# Mutations in a nanobody designed against holo-[acyl-carrier-protein] synthase

Target sequence: MIKGVGIDLVDKSRIGSALKKHGINFENKILSKNESIELSQRKTFSKKISYISNNFACKEALSKVLGRGFSEGIRFKDIEILRNDEGKPFVNLYGKALDEAKVLSINNIQISISDSRESSIAMAIGESL

Starting nanobody (VHH) sequence: QVQLQESGGGLVQPGGSLRLSCAASGFTVSLLTMGWFRQAPGKEREFVAASNGRYGVTNYADSVKGRFTISTDNAKNTVYLQMNSLNSGDTAVYYCAATRLHIRLGSDPSDADYWGQGTQVTVSS

Folding the sequences together gives this model.
């Protein structure tokens, strides 16, 4: 049963600017430890921006599925977006994000990401299986 | 009703290998997040390995990474834990676990919906 859908569009230049201004502090605010490990595997600044932007779009899309923004106690790190060996995105939820998913009877999440040179778009579907 | 039954525990010498099995009934293991936990005497139950068939991912505790492999046989609806290079720190009761909670890869025992009875693994020199 579909419990919610979220979509978000992110301008990569916004991510680039935040990264240049705040550096590791921005990365640590947005990314979990495991996401930071995945980021370290991207070799160029452009690929790092794409990774962060794509994951940021996913987290925003998923916050819309949960019906709560990041100013309401959900941390960006609480929504962890990783890639499997085939490159497919998958989600781990922690903390208040996990708590809210349980309240909504969401036990599975589907993610799709697409990006261009300038933008990232992500879609999240919350499910009760 | 989902039911889990472990087998394959026993006594093994250091450096040896053992394969645990967890036969599931009442649900398809490829649709669950399956995991292995262990509990040594006087200690809390701790995470060993997990597999999420929907995402095609596995996760391992740092203490077993590279030595243990979780796998599934969908035809037999069975989850395995291949344990190699065993040492005395691996002595514990090993539990198979399953959860419908797919949005956190099986590392917390509080997420488990179903537990097996446990099988003893003893590594002695």
């Amino acid at each position: 049963m579909i419990k919610g859908v979220g979509i978000d569009l992110v301008d990569k230049s916004r991510i680039g600017s935040a990264l240049k201004k705040h550096g590791i502090n921005f990365e640590n605010k947005i990314l979990s430890k495991n996401e930071s490990i995945e980021l370290s595997q991207r070799k160029t600044f452009s690929k790092k921006i794409s990774y962060i932007s794509n994951n940021f779009a996913c987290k925003e899309a998923l916050s819309k599925v949960l019906g709560r923004g990041f100013s309401e106690g959900i941390r960006f790190k609480d929504i962890e977006i990783l890639r499997n060996d085939e490159g497919k995105p998958f989600v781990n939820l922690y903390g208040k994000a996990l708590d809210e998913a349980k309240v909504l009877s969401i036990n599975n999440i589907q993610i799709s990401i697409s990006d261009s040179r300038e933008s990232s778009i992500a879609m999240a579907i919350g499910e009760s299986l | 009703q989902v039911q889990l039954q472990e087998s394959g525990g026993g006594l093994v010498q250091p450096g040896g290998s053992l394969r645990l099995s967890c036969a599931a009934s009442g649900f398809t293991v490829s649709l669950l997040t399956m995991g292995w936990f262990r509990q040594a005497p006087g200690k809390e139950r701790e995470f060993v390995a997990a597999s999420n068939g929907r995402y095609g991912v596995t996760n391992y505790a740092d203490s077993v990474k590279g030595r243990f492999t979780i796998s599934t046989d969908n035809a037999k609806n069975t989850v395995y834990l291949q344990m190699n290079s065993l040492n005395s720190g691996d002595t514990a009761v090993y539990y198979c676990a399953a959860t419908r909670l797919h949005i956190r890869l099986g590392s917390d025992p509080s997420d488990a919906d179903y537990w097996g009875q446990g099988t003893q693994v003893t590594v002695s020199s």

The target was holo-[acyl-carrier-protein] synthase from a Gammaproteobacteria bacterium. The site comprised strand residues, including Asn84, Phe90, Asn92, Leu93 and Asn107 to Ile109, bordered by helix residues Leu98 and Lys102 and loop residues Tyr94 and Leu129. The nanobody's CDR2 lay over target Asn84 and Phe90, while its CDR3 ran between target Leu93 and Asn107.

All structures and outcomes described here were computed, and none was measured experimentally. Residues were numbered sequentially along each chain, without an antibody scheme. Each round mutated the template, the best nanobody up to that point, and was compared with it.

## The CDR2 and CDR3 contact surface

In round 1, Val57Leu + Arg100Gly + Leu101His gave a far poorer predicted binder. In the template, binder Val57 rested against target Asn84 and Phe90, binder Leu101 met target Asn107, and binder Arg100 only grazed the surface. The variant could not be placed reliably on the target. Altered packing or a glycine-loosened CDR3 could have been responsible.

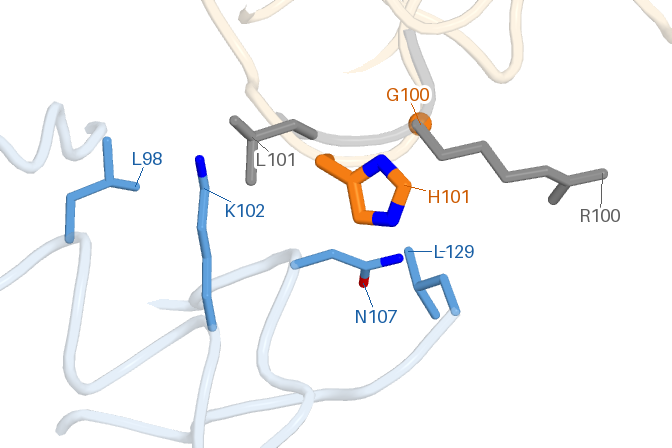
Leu101His and Arg100Gly overlaid on the template pose, with old side chains in gray, new ones in orange, and target Leu98, Lys102, Asn107 and Leu129 in blue. Throughout, dashed lines are the polar contacts of just the one model drawn; the text goes by what most predictions agree on, which may be fewer bonds.

In round 2, Gly56Tyr + Ile103Pro + Leu105Phe was expected to reduce affinity greatly. Binder Ile103 had nestled among target Leu93, Leu98 and Asn107 to Ile109, its backbone hydrogen-bonded to that of Leu93. No dependable complex emerged for the variant. Proline lacks an amide hydrogen and may have disrupted this arrangement, although the new aromatic rings near target Asn84 and Asn92 could also have interfered.

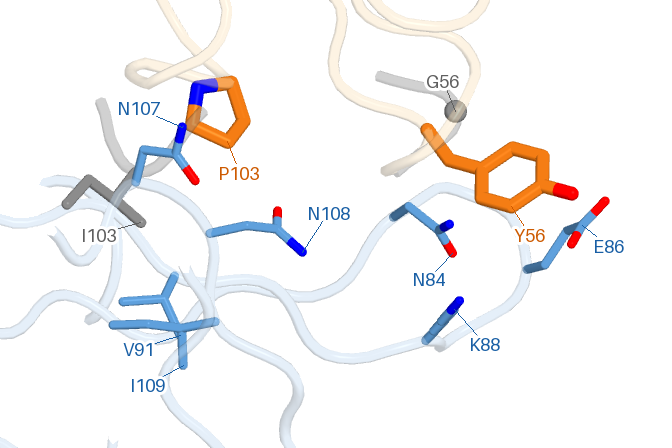
Ile103Pro and Gly56Tyr overlaid on the template pose near target Asn84, Val91 and Asn107 to Ile109.

Round 3 tested Tyr55Ala + His102Lys + Ile103Lys, a much poorer predicted binder. Binder Tyr55 had lain against target Phe90 and hydrogen-bonded to target Asn108 and the Ile109 backbone. Alanine offers neither ring nor hydroxyl, and lysine at binder position 103 would bring charge among nonpolar side chains. With no credible pose, neither effect could be separated from that of His102Lys.

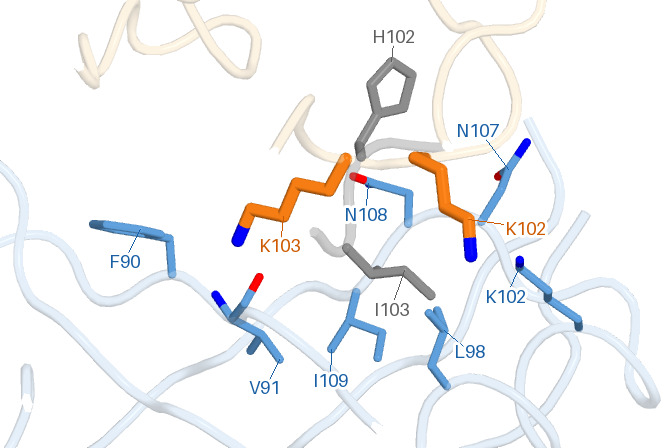
Ile103Lys and His102Lys overlaid on the template pose near target Leu98, Lys102 and Asn107 to Ile109.

Val57Gln, in round 4, was expected to reduce affinity sharply. Valine had contacted target Asn84 and Phe90, whereas the glutamine variant had no well-defined binding mode. A compact hydrophobic group probably suited the phenyl ring better than a longer, polar amide.

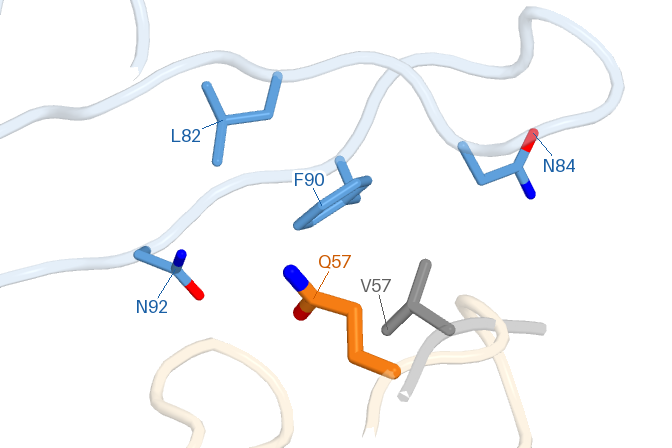
Val57Gln beside target Leu82, Asn84, Phe90 and Asn92.

Round 5 introduced His102Asp and yielded a far poorer predicted binder. The histidine had shared a backbone hydrogen bond with target Asn107 and leaned on target Asn108. The new contacts could not be assigned, but partly burying a carboxylate without a positive partner may have been costly.

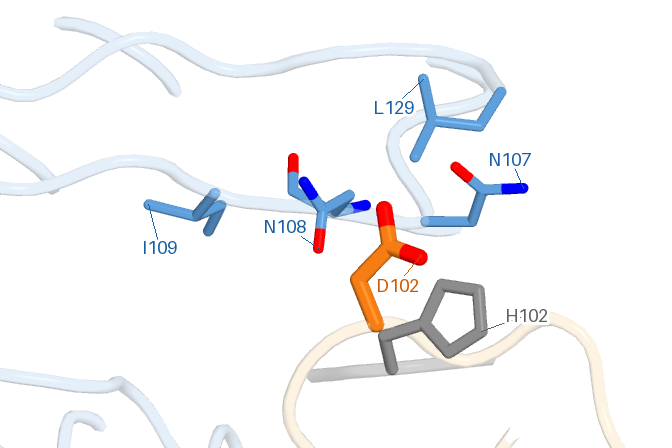
His102Asp overlaid on the template pose near target Asn107, Asn108, Ile109 and Leu129.

With His102Ser, round 6 produced a poorer predicted binder. Serine kept the backbone pairing with target Asn107 and added hydrogen bonds to that residue's backbone and to target Asn108. However, the packing against Asn108 disappeared, as did the bond from binder Tyr55 to Asn108. The new polar contacts apparently did not repay those losses.

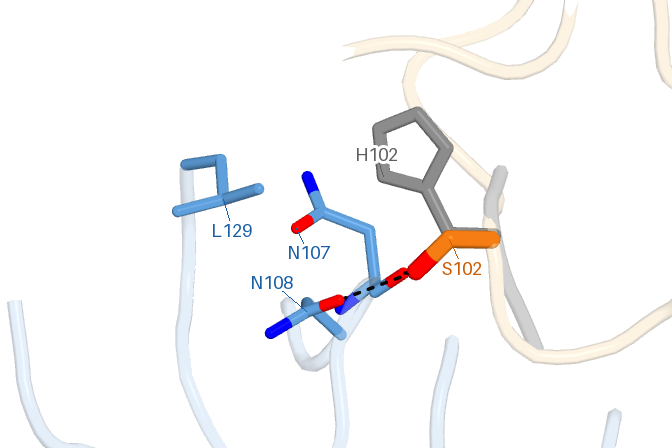
His102Ser beside target Asn107, Asn108 and Leu129.

In round 7, Val57Pro was expected to reduce affinity severely. No reliable pose replaced the one in which valine touched target Asn84 and Phe90. Because proline is also small and nonpolar, the result suggested that side-chain shape or backbone geometry mattered as well.

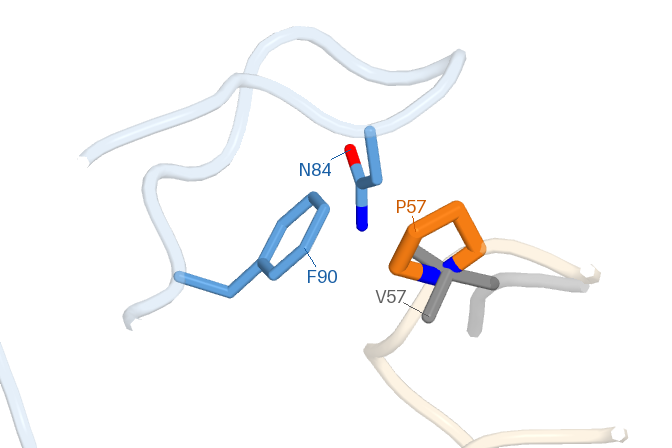
Val57Pro overlaid on the template pose near target Asn84 and Phe90.

Round 8 combined Tyr55Asn + Leu101Arg, giving a much poorer predicted binder. Its position on the target was uncertain. Asparagine can form hydrogen bonds but was probably too short to cover target Phe90 and reach the Ile109 backbone as tyrosine had. Arginine may also have fitted target Asn107 less well than leucine.

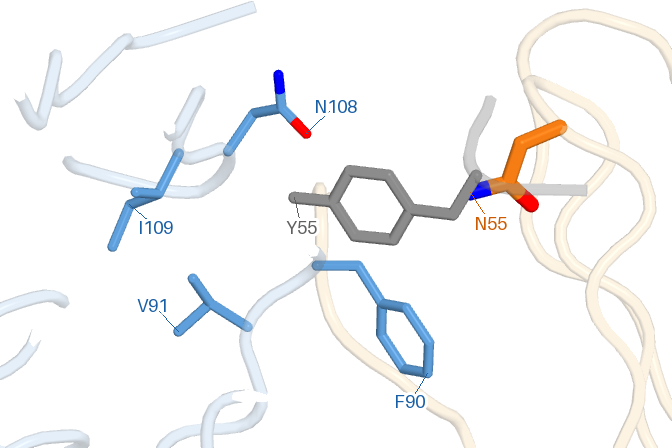
Tyr55Asn overlaid on the template pose near target Phe90, Val91, Asn108 and Ile109.

Arg100Ser + Ile103Val + Leu105Phe, in round 9, was expected to reduce affinity greatly. Valine is only one carbon smaller than isoleucine, yet might have left a gap beside target Leu93, Leu98 and Ile109. No trustworthy complex was available to check this, and either accompanying mutation could have contributed.

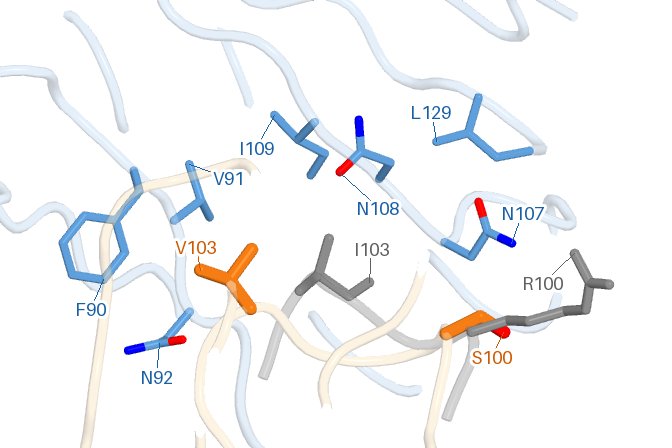
Ile103Val and Arg100Ser overlaid on the template pose near target Asn92, Asn107 to Ile109 and Leu129.

## The C-terminal flank of CDR3

In round 10, Asp111Trp gave a far poorer predicted binder. The aspartate had made only glancing contact with target Lys102, yet the variant could not be positioned with confidence. Losing a negative charge near the lysine, or forcing a bulky indole into the loop, could explain the result.

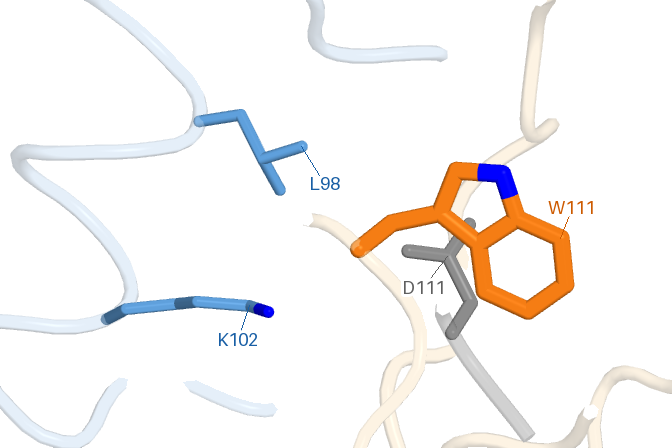
Asp111Trp beside target Leu98 and Lys102.

In round 11, Ala112Val was expected to enhance affinity, and the variant became the template. Neither side chain touched the target consistently. Elsewhere, binder Tyr55 gained packing against target Lys88, and binder Arg104 no longer sat close to the like-charged target Lys102. The larger side chain may have acted indirectly by adjusting the conformation of CDR3.

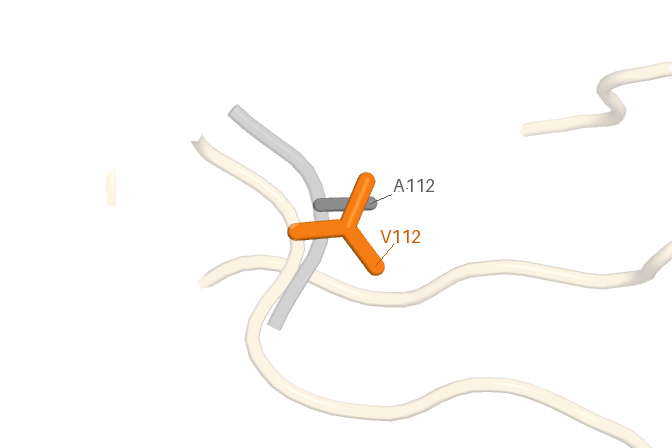
Ala112Val, with no target residue close enough to be drawn.

## CDR1 and the CDR3 loop

Round 12 tested Leu31Arg + His102Leu + Arg104Thr, a better predicted binder, and all three mutations were carried forward. Binder Leu102 preserved both the backbone bond to target Asn107 and the packing on target Asn108, which together with the aspartate and serine results suggested a preference for uncharged bulk. Binder Thr104 contacted target Leu98, whereas arginine had contacted target Tyr94. Binder position 31 had no stable contact before or after.

Elsewhere, binder Arg54 gained a salt bridge with target Glu127, and binder Leu105 exchanged its backbone bond to target Asn92 for packing against Tyr94. The gain could not be assigned to any single mutation.

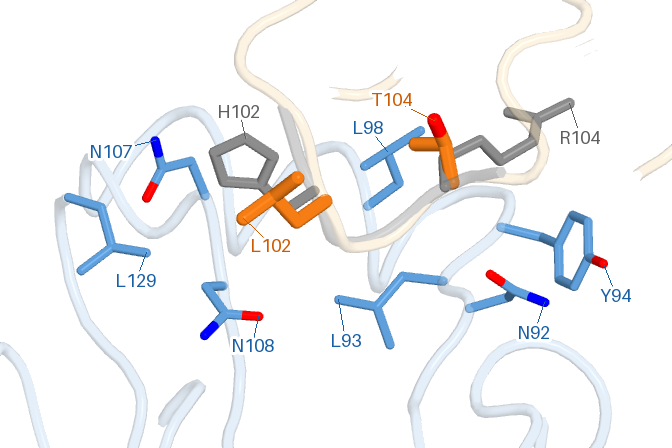
His102Leu and Arg104Thr beside target Tyr94, Leu98, Asn107 and Asn108.

In round 13, Arg100Asn + Ile103Pro + Leu105Asp was expected to reduce affinity sharply. In this template, the backbone of binder Arg100 bonded to target Asn107, and binder Leu105 lay against target Asn92 and Tyr94. The variant lacked a convincing pose. Proline may again have disturbed the pairing with target Leu93, while aspartate would be a poor substitute for leucine against an aromatic ring.

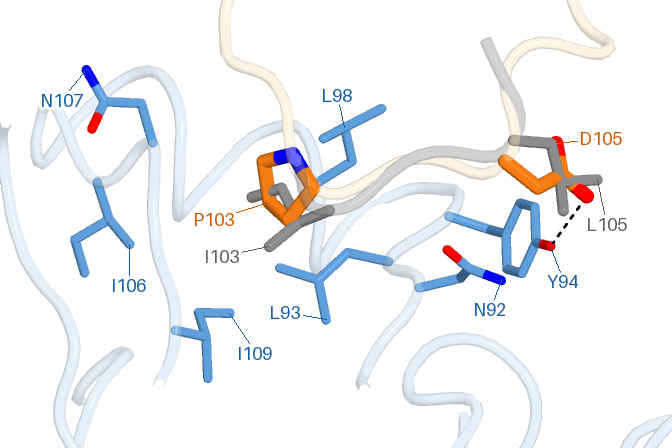
Ile103Pro and Leu105Asp beside target Asn92, Leu93, Tyr94, Leu98 and Ile109.

Ile103Gly alone, in round 14, made a far poorer predicted binder. It removed the side chain that had filled the space among target Leu93, Leu98 and Asn107 to Ile109, and no reliable complex remained. This isolated the importance of binder Ile103, which probably supplied both hydrophobic burial and backbone restraint.

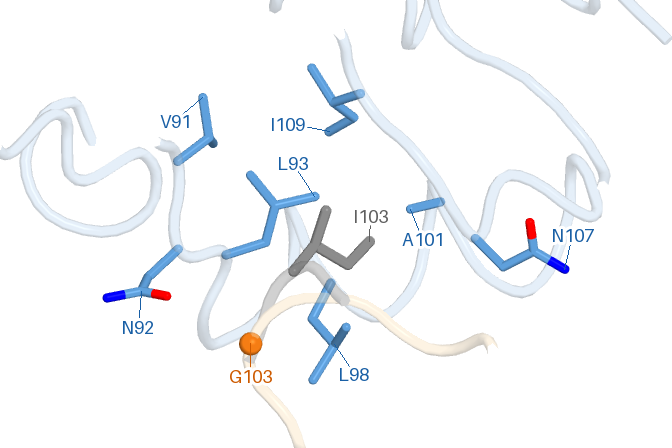
Ile103Gly beside target Leu93, Leu98, Ala101, Asn107 and Ile109.

Round 15 introduced Leu32Tyr + Ser110Asp, which left predicted affinity essentially unchanged. Neither position engaged the target steadily, with either the old or the new side chain. The template was retained without these mutations.

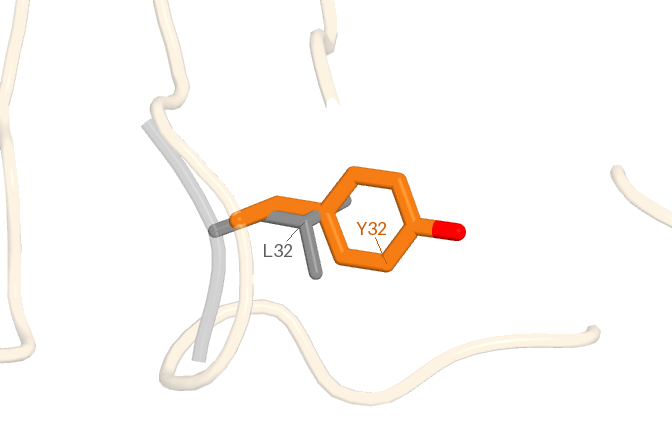
Leu32Tyr, with no target residue within drawing range.

With Arg100Ser + Leu101His, round 16 yielded a much poorer predicted binder. Both original residues had engaged target Asn107, arginine through its backbone and leucine through packing, and the variant's placement was unresolved. Every variant altered at either position had fared badly, but neither was mutated alone, so their individual roles remained uncertain.

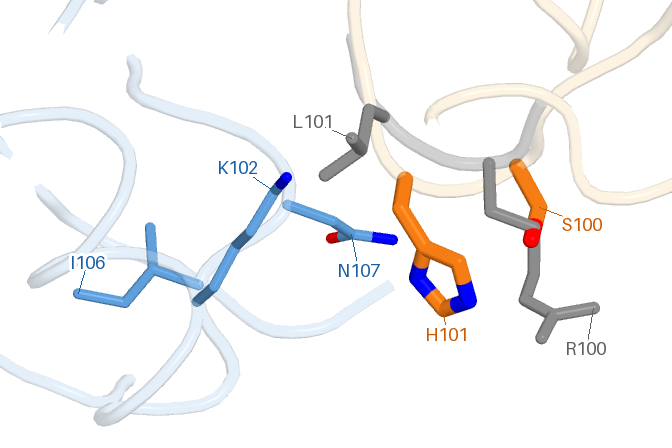
Leu101His and Arg100Ser overlaid on the template pose near target Lys102, Ile106 and Asn107.

In round 17, Leu32Tyr + Ser107Arg was expected to enhance affinity, and both mutations were kept. Neither position made persistent target contact before or after, so the contacts did not explain the gain. Comparison with round 15 pointed toward Ser107Arg, although Ser110Asp could have masked a benefit of Leu32Tyr there.

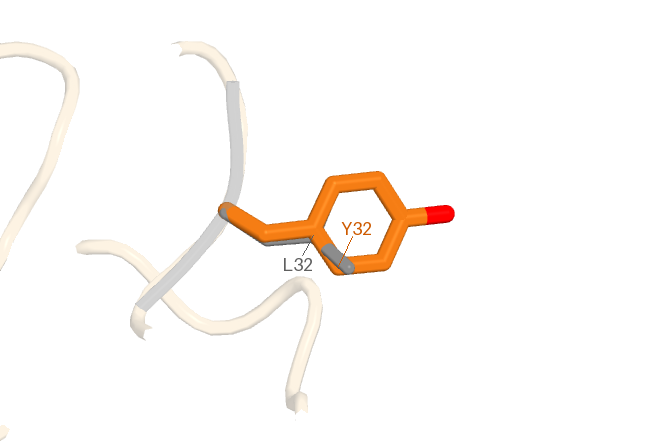
Leu32Tyr, with no target residue near enough to appear.

## The interface as a whole

The best design carried Leu31Arg + Leu32Tyr + His102Leu + Arg104Thr + Ser107Arg + Ala112Val. It was a far better predicted binder than the starting nanobody, with a confidently modelled interface.

Final nanobody sequence: QVQLQESGGGLVQPGGSLRLSCAASGFTVSRYTMGWFRQAPGKEREFVAASNGRYGVTNYADSVKGRFTISTDNAKNTVYLQMNSLNSGDTAVYYCAATRLLITLGRDPSDVDYWGQGTQVTVSS

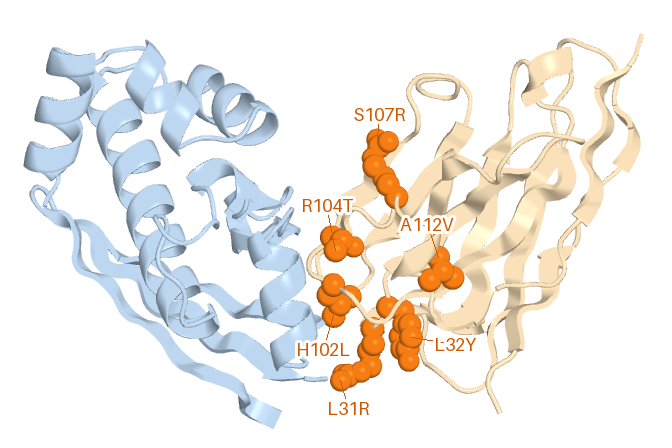
The final complex, with the target in pale blue, the binder in pale orange and side chains that differ from the start as orange spheres.

The predictions favored a binder anchored through two loops. In CDR2, they favored Tyr55, whose ring and hydroxyl allowed packing against target Lys88 and Phe90 alongside hydrogen bonds to target Asn108 and Ile109. Compact, nonpolar binder Val57 completed this patch over target Asn84 and Phe90.

In CDR3, they favored uncharged bulk at position 102 and isoleucine at 103, with backbones paired to target Asn107 and Leu93, respectively. Binder Arg100 and Leu101 against target Asn107, binder Thr104 against target Leu98, and binder Leu105 against target Asn92 and Tyr94 were supported only by combined mutations. An acidic side chain appeared to suit binder position 111, where aspartate formed a salt bridge with target Lys102 in the final model.

The predictions disfavored glutamine or proline at binder position 57, small polar or acidic residues at 102, loss of the side chain at 103, and tryptophan at 111. They favored preserving the anchors while varying nearby and noncontacting positions.